# Side-chain changes in a minibinder against a pyridoxamine 5'-phosphate oxidase domain protein

The target was a bacterial protein containing a pyridoxamine 5'-phosphate oxidase N-terminal domain. Its site was a stretch of β-strands and connecting loops, with hydrophobic side chains lying among charged and polar ones.

Target sequence: MDLVKIKKFMVLATSKDNRVTARSVSCVVINSKIYFQTDRTFLKYEQIKSNPNVALCVDNFQIEGYAKIKGHPFAEENRNFIEVFKKVHNGSFNAYSHMENEVVIEIEPKFVTAWKYKNGRAFREFLDFRNGRAYRKYYDNSK

The binder was a 63-residue miniprotein that laid two helices against this surface.

Starting binder sequence: DEDPPEEDVEEIVSEVVRYFINTMGFNVSGGGSSAADLRAFRRMRAYSLRVIRRRRRKKKKAQ

Predicted structure:
């Protein structure tokens, strides 16, 4: 069993004109931002182009982010992306990264929350980059 | 709506970032961490703190 690298997929939610759609995307994390590649003819690209505010979910994390459209996966600006993506998502790299319509999407986290347990007590931790806050909220389970 | 003290902010940021980075398949919670894994953690922590601190200063300045 290979314990060195684990592929990671996040559910990405995108929207345009009150239509919300979501799907799994193959992600990498570089310099505090989340990256994936997609085909610029796909619905998620059109929704991001219209509304760059997106959400991501993975395990017990909820992430609100701001998406930016970058160039082709092999463009110079995406050198760090493609080096990491090739290692982490080798199958998708081989199948899709060369395709003419492929583009890289960069997502900057704006609000992050995670659901946790400690000593039988549920709580959430929050990073609110919009308002400059980092805090915890505890929940009462005794009821 | 009260902001926590700066030392609590650093702790919370560190815990969220460590947990998130490990969820993404990096190894920063135990022995055997690679230099690259530690670098990813440190970069994300530093960026997160910088953004939060900048916003805290802007709120203070706007008063």
């Amino acid at each position: 069993m290979d314990l060195v690298k684990i592929k990671k997929f996040m559910v990405l939610a995108t929207s345009k004109d009150n239509r919300v759609t979501a799907r799994s995307v193959s992600c990498v994390v570089i310099n505090s931002k989340i990256y994936f590649q997609t085909d610029r003819t796909f619905l998620k690209y059109e929704q991001i182009k219209s509304n760059p505010n997106v959400a991501l979910c993975v395990d017990n994390f909820q992430i609100e982010g701001y998406a930016k459209i970058k160039g082709h996966p092999f463009a110079e600006e995406n050198r760090n992306f493609i080096e990491v993506f090739k290692k982490v998502h080798n199958g998708s790299f081989n199948a899709y990264s060369h395709m003419e319509n492929e583009v890289v999407i960069e997502i900057e986290p704006k609000f992050v929350t995670a659901w946790k347990y400690k000593n039988g007590r549920a709580f959430r931790e929050f990073l609110d980059f919009r308002n400059g806050r980092a805090y915890r909220k505890y929940y009462d389970n005794s009821k | 709506d009260e902001d926590p003290p700066e030392e609590d902010v650093e702790e919370i940021v560190s815990e969220v970032v460590r947990y998130f980075i490990n969820t993404m398949g990096f190894n920063v919670s135990g022995g055997g961490s690679s230099a690259a894994d530690l670098r990813a953690f440190r970069r994300m922590r530093a960026y997160s703190l910088r953004v939060i601190r900048r916003r805290r200063r802007k709120k203070k300045k706007a008063q």

Helix 1 ran across the strands, from target Arg136 toward Phe61 and Met10, while helix 2 met the target loops around Ser32 and Phe129. A script chose the changes, making each mutant from the best design so far, the current lead. All structures and outcomes here were computed, and none was measured experimentally.

## 1. I52V

I52V seemed to leave predicted affinity where it was. On helix 2, isoleucine had rested against target Phe129 and Gly132; valine kept Gly132 and met Arg133 instead of Phe129. Nearby, binder Tyr47 traded target Ser32 and Glu108 for Phe129. A smaller branched hydrophobe was apparently adequate, but the starting design remained the current lead.

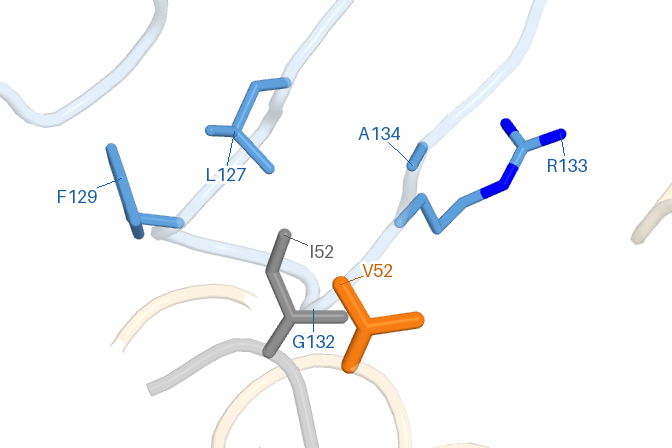
I52V near target Phe129, Gly132 and Arg133, with the old side chain gray, the new one orange and target residues blue. The close-ups each come from a single predicted structure, whose polar contacts are dashed; the description keeps to bonds found in a majority of the models.

## 2. D1S, I21F, F26R and D37E

Together, D1S, I21F, F26R and D37E made no real difference to predicted complex formation. Serine gave up the salt bridge from the binder's N-terminus to target Arg133. Binder Phe26, in a loop, had only grazed the target, and positions 21 and 37 made no lasting contact before or after. These looked like peripheral changes, and none was kept.

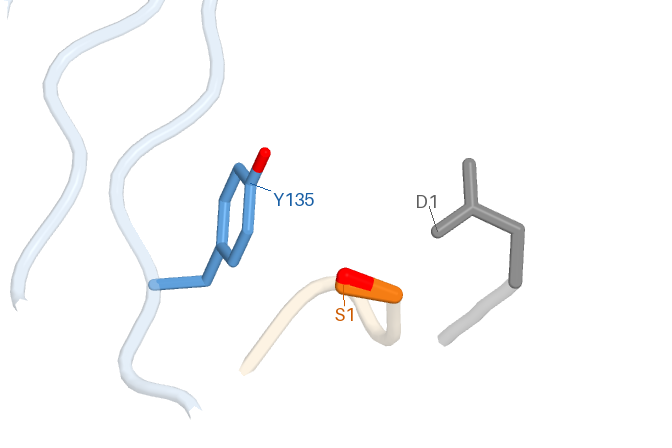
D1S near target Tyr135, with the old binder superposed on the new pose.

## 3. V13F and M24D

The modelled effect of V13F and M24D on affinity was detrimental. On helix 1, Val13 had touched target Leu127, and Met24 had lain against target Met10 and Val29. The mutant could not be placed reliably. Crowding by phenylalanine or a carboxylate on a greasy patch could have been responsible, and both changes were dropped.

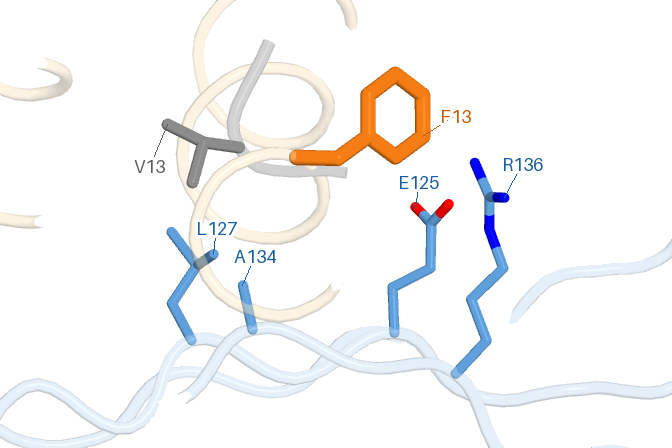
V13F overlaid on the earlier pose, near target Leu127 and Ala134.

## 4. K59R

Predicted affinity after K59R stood above that of the current lead. Near the end of helix 2, lysine had hydrogen-bonded to the backbone of target Asn131. Arginine kept that bond, added the backbone of Gly132 and leaned on target Arg133, which binder Ile52 now touched too. The broad guanidinium group probably gained enough along this loop to offset the neighbouring positive charge. K59R was carried forward.

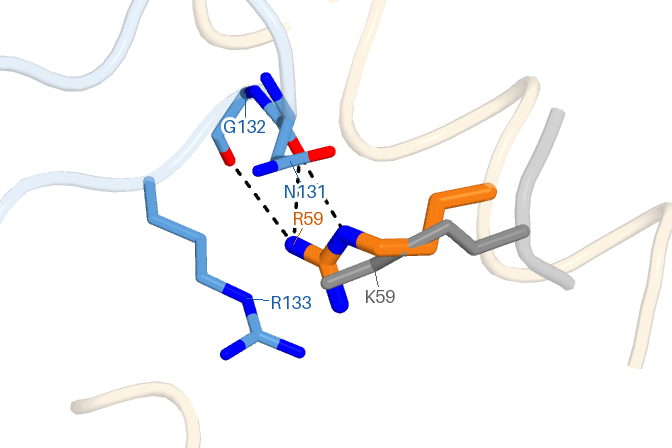
K59R beside target Asn131, Gly132 and Arg133.

## 5. E11Q, E15L, S48M and R56E

E11Q, E15L, S48M and R56E appeared to leave computed affinity far lower. In the current lead, Glu11 and Glu15 on helix 1 formed salt bridges with target Arg136 and Lys116. On helix 2, Ser48 sat against target Phe129, and Arg56 brushed the same loop. No dependable pose emerged, so lost charge pairing and the bulk of methionine remained only suspects. The set was discarded.

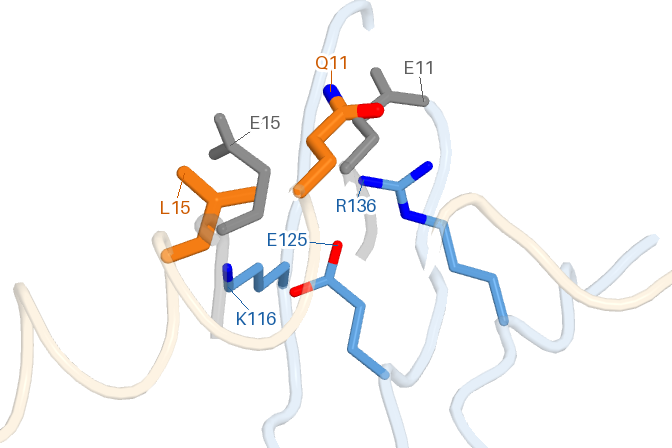
E15L and E11Q with target Lys116, Glu125 and Arg136.

## 6. V51S

For predicted complex formation, V51S meant a large loss. Val51 on helix 2 had pressed against the ring of target Phe129, and the serine mutant had no convincing placement. A small polar side chain presumably covered that aromatic surface poorly. Since this change came alone, it showed how much depended on a modest-looking position, and valine stayed.

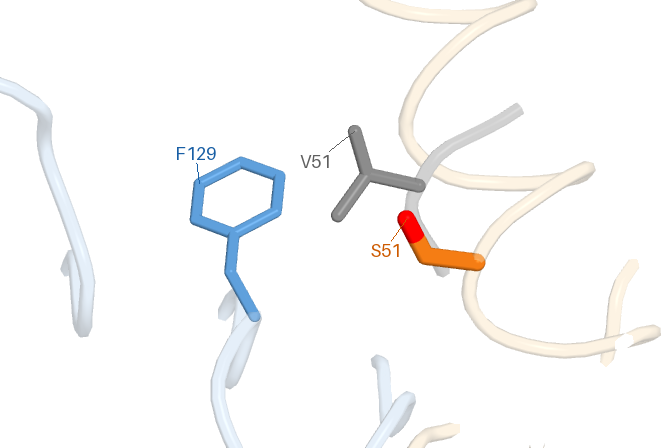
V51S superposed on the earlier pose, beside target Phe129.

## 7. M24R

The expected effect of M24R on affinity was unfavorable. Methionine had reached from helix 1 to target Lys8, Met10 and Val29. The mutant's pose was uncertain, but arginine would have brought positive charge to a largely nonpolar patch edged by a lysine. The current lead was unchanged.

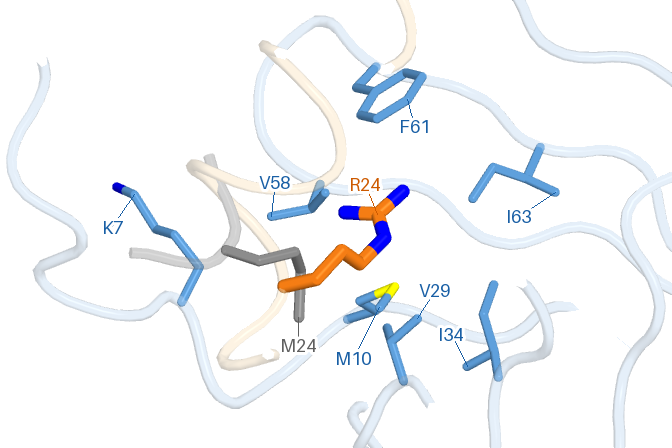
M24R among target Met10, Val29, Val58 and Phe61.

## 8. E11D, V13R, R43K and R55L

After E11D, V13R, R43K and R55L, modelled affinity fell far below that of the current lead. On helix 1, Glu11 had paired with target Arg136, and Val13 had covered target Leu127. On helix 2, Arg43 had hydrogen-bonded to target Asn31, and Arg55 had lain against target Gly132. Charge beside the leucine was a plausible problem, but the mutant gave no trustworthy structure and no change could be singled out. All were dropped.

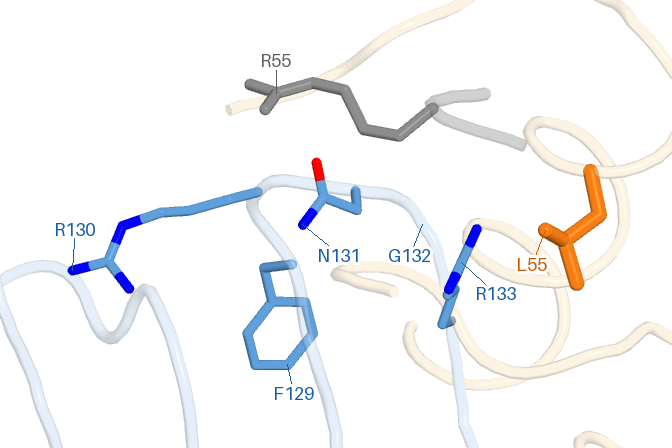
R55L overlaid on the earlier pose, near target Arg130, Asn131 and Gly132.

## 9. F20Y and D37L

F20Y with D37L left predicted affinity much lower. Phe20 on helix 1 had nestled among target Met10, Val29, Phe61 and Ile63, and in the current lead Asp37 on helix 2 formed a salt bridge with target Lys5. The mutant's binding mode was unresolved. Burying a hydroxyl in that hydrophobic pocket could have been costly, as could losing the acid, and neither change was retained.

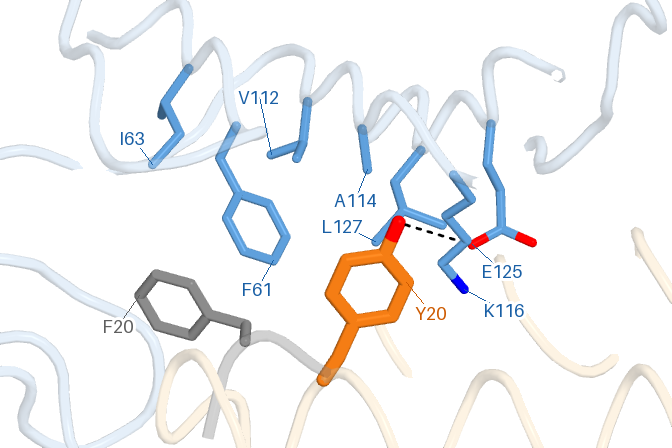
F20Y with target Phe61, Ile63, Val112 and Leu127.

## 10. Y19D

The computed consequence of Y19D for complex formation was a large gain. On helix 1, tyrosine had hydrogen-bonded to target Asn60 and touched Phe61, Ala114 and Lys116; aspartate kept only Phe61 and Lys116. Elsewhere, binder Asp1 gained a salt bridge to target Lys137, and binder Ile12 reached target Glu125. An acid beside Lys116 may have suited the site better than a bulky ring, although no salt bridge between them appeared at this stage. This mutant became the current lead.

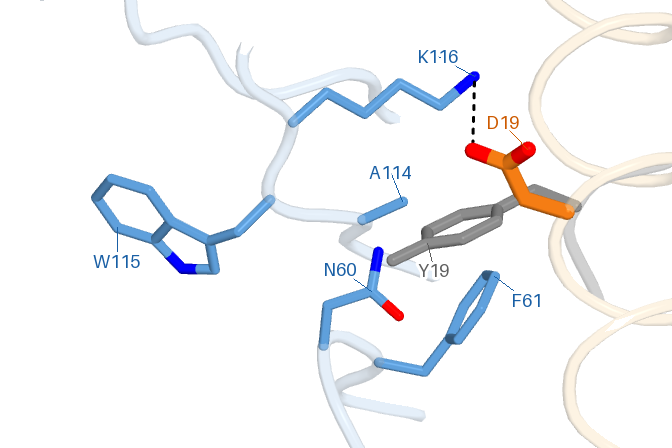
Y19D beside target Asn60, Phe61 and Lys116.

## 11. F20V

The effect of F20V on predicted affinity was severely detrimental. Phenylalanine had spanned target Met10, Val29, Phe61 and Ile63, whereas valine reached only Phe61. Contacts also disappeared at the binder's N-terminus and along helix 2. Hydrophobic character alone was evidently insufficient without the size to fill the pocket, and binder Phe20 stayed.

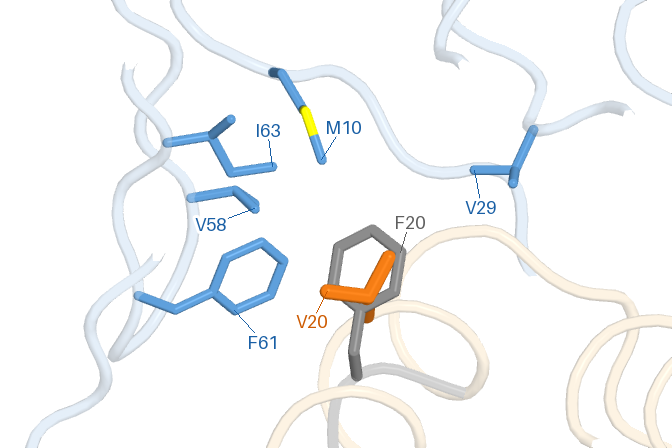
F20V among target Met10, Val29, Phe61 and Ile63.

## 12. E15S, Y47H, R55Q and R56S

With E15S, Y47H, R55Q and R56S, expected affinity rose above that of the current lead. Ser15 on helix 1 kept a backbone hydrogen bond to target Lys116 and added hydrogen bonds to Lys116 and Glu125. On helix 2, His47 stayed against target Ser32 but lost the bond to Glu108. Binder Gln55 bonded to the backbone of target Arg130, and binder Ser56 settled against target Gly132.

The new hydrogen bonds, or less positive charge beside the target's arginines, may have helped. The contributions could not be separated, and all four changes were carried forward.

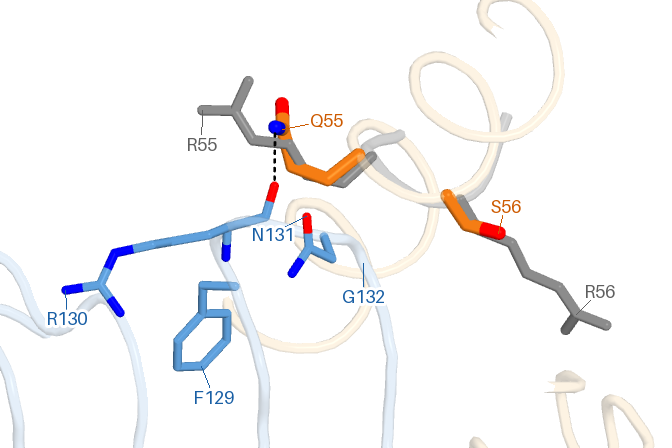
R55Q and R56S along target Arg130, Asn131 and Gly132.

## 13. R39S and S48A

R39S and S48A seemed to leave modelled affinity about the same. Position 39 on helix 2 had no persistent partner in either form, while Ala48 sat against target Phe129 as serine had. The hydroxyl therefore looked dispensable, though the pair was not adopted.

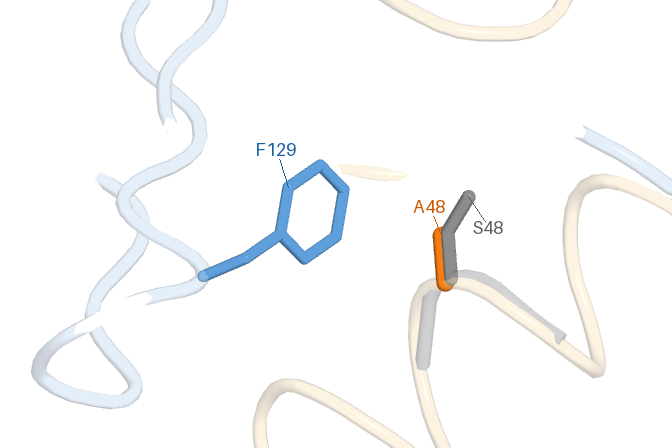
S48A next to target Phe129.

## 14. D8E and I21L

D8E with I21L brought a gain in predicted complex formation. Neither helix 1 position had made steady contact before. Afterwards, Glu8 only skimmed target Arg136, and Leu21 only skimmed target Val29. Both pairings were chemically sensible, but such faint contacts did not explain the gain. Both changes joined the current lead.

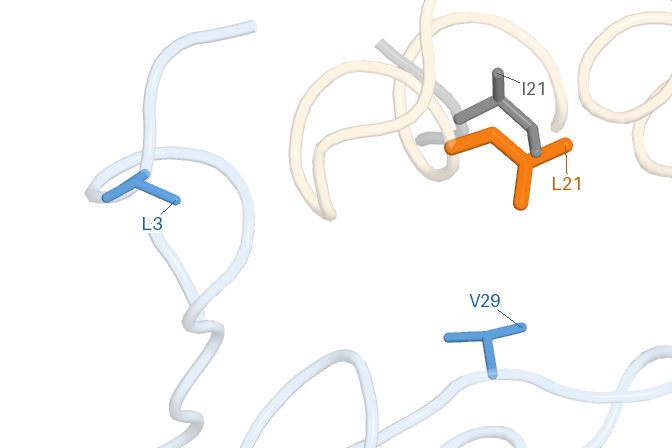
I21L near target Leu3 and Val29.

## 15. M24V

No appreciable effect on affinity was predicted for M24V. Methionine had touched target Lys8, Met10, Val29 and Val58; valine kept only Met10, while binder Thr23 picked up target Phe61. Set beside the charged replacements, this suggested that nonpolar character mattered more here than reach. Methionine was retained.

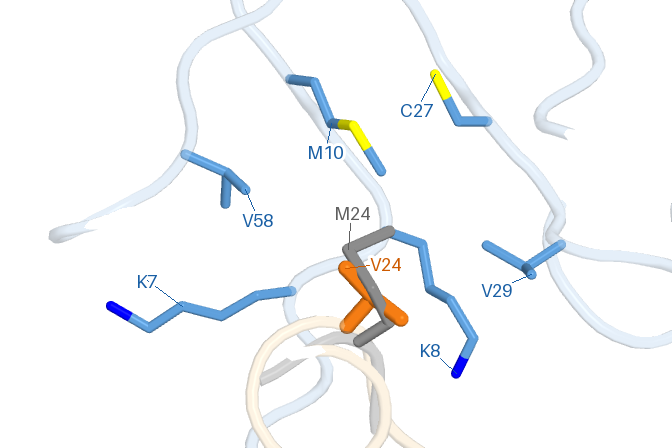
M24V with target Lys8, Met10, Val29 and Val58.

## 16. I52H

Computed affinity after I52H stood far below that of the current lead. Isoleucine had contacted target Phe129, Gly132 and Arg133. Histidine held only Gly132, hydrogen-bonding to its backbone, and binder Gln55 lost its bond to target Arg130. Valine had earlier given up Phe129 without penalty, so the likelier trouble was fitting a polar ring into an aliphatic position. The change was dropped.

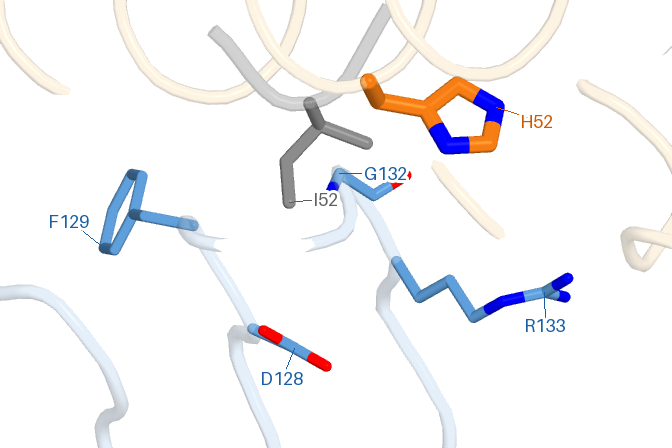
I52H beside target Phe129, Gly132 and Arg133.

## 17. I12Y and T23W

I12Y and T23W appeared to lower predicted affinity. On helix 1, Tyr12 kept isoleucine's contacts with target Ala134, Tyr135 and Arg136. Trp23 retained target Val58 and Asp59 and added Lys8 and Met10, with a backbone hydrogen bond to Lys8. However, binder Phe20 lost target Ile34 and Ile63, and binder Met24 lost target Met10. Extra bulk at either position may have unseated the helix, and neither change was kept.

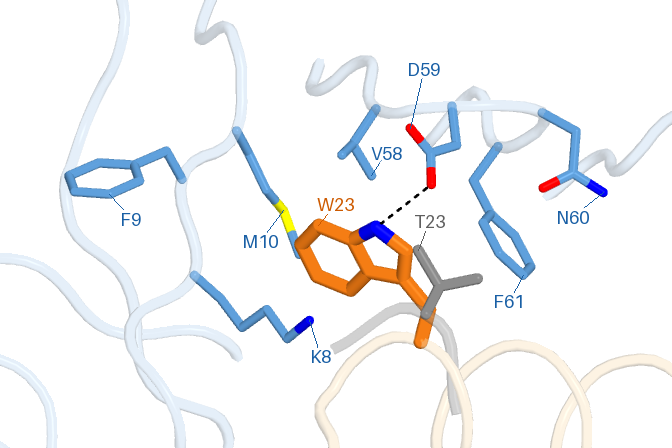
T23W near target Lys8, Met10, Val58 and Asp59.

## The final design and what the target wants

The best design was mutant 14, which carried D8E, E15S, Y19D, I21L, Y47H, R55Q, R56S and K59R. It was predicted to bind far better than the start, with a confidently modelled interface in which binder Asp19 formed a salt bridge to target Lys116, despite lying near target Glu125.

Final binder sequence: DEDPPEEEVEEIVSSVVRDFLNTMGFNVSGGGSSAADLRAFRRMRAHSLRVIRRQSRKRKKAQ

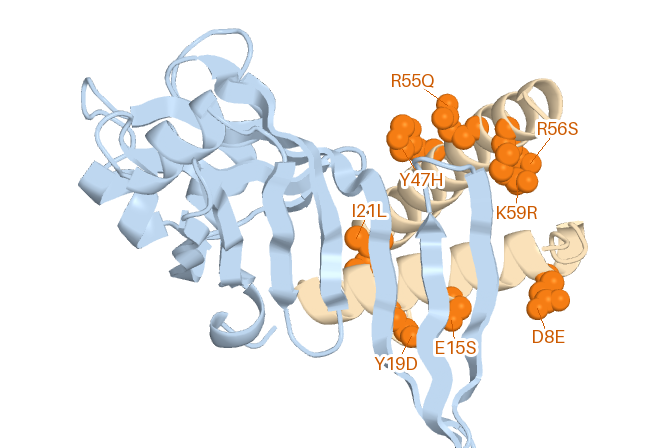
The final complex, with the target pale blue, the binder pale orange and side chains that differ from the start as orange spheres.

On helix 1, the predictions favored phenylalanine at position 20 for the target pocket around Met10, Val29, Phe61 and Ile63, with a nonpolar neighbour at 24. Facing target Lys116, they strongly preferred aspartate to tyrosine at 19. Aliphatic residues at binder positions 12, 13 and 16, an acid at 11 and serine at 15 completed that face, although none was tested alone.

On helix 2, they favored branched hydrophobes at 51 and 52 beside target Phe129 and Gly132, and arginine at 59 to engage the target's backbone; serine or alanine served at 48. The binder changes to avoid were a much smaller side chain at 20, charge at 24 and polar residues at 51 or 52. Less certainly, because they came only in combinations, the predictions also argued against a hydroxyl on the ring at 20 and large side chains at 12, 13 or 23.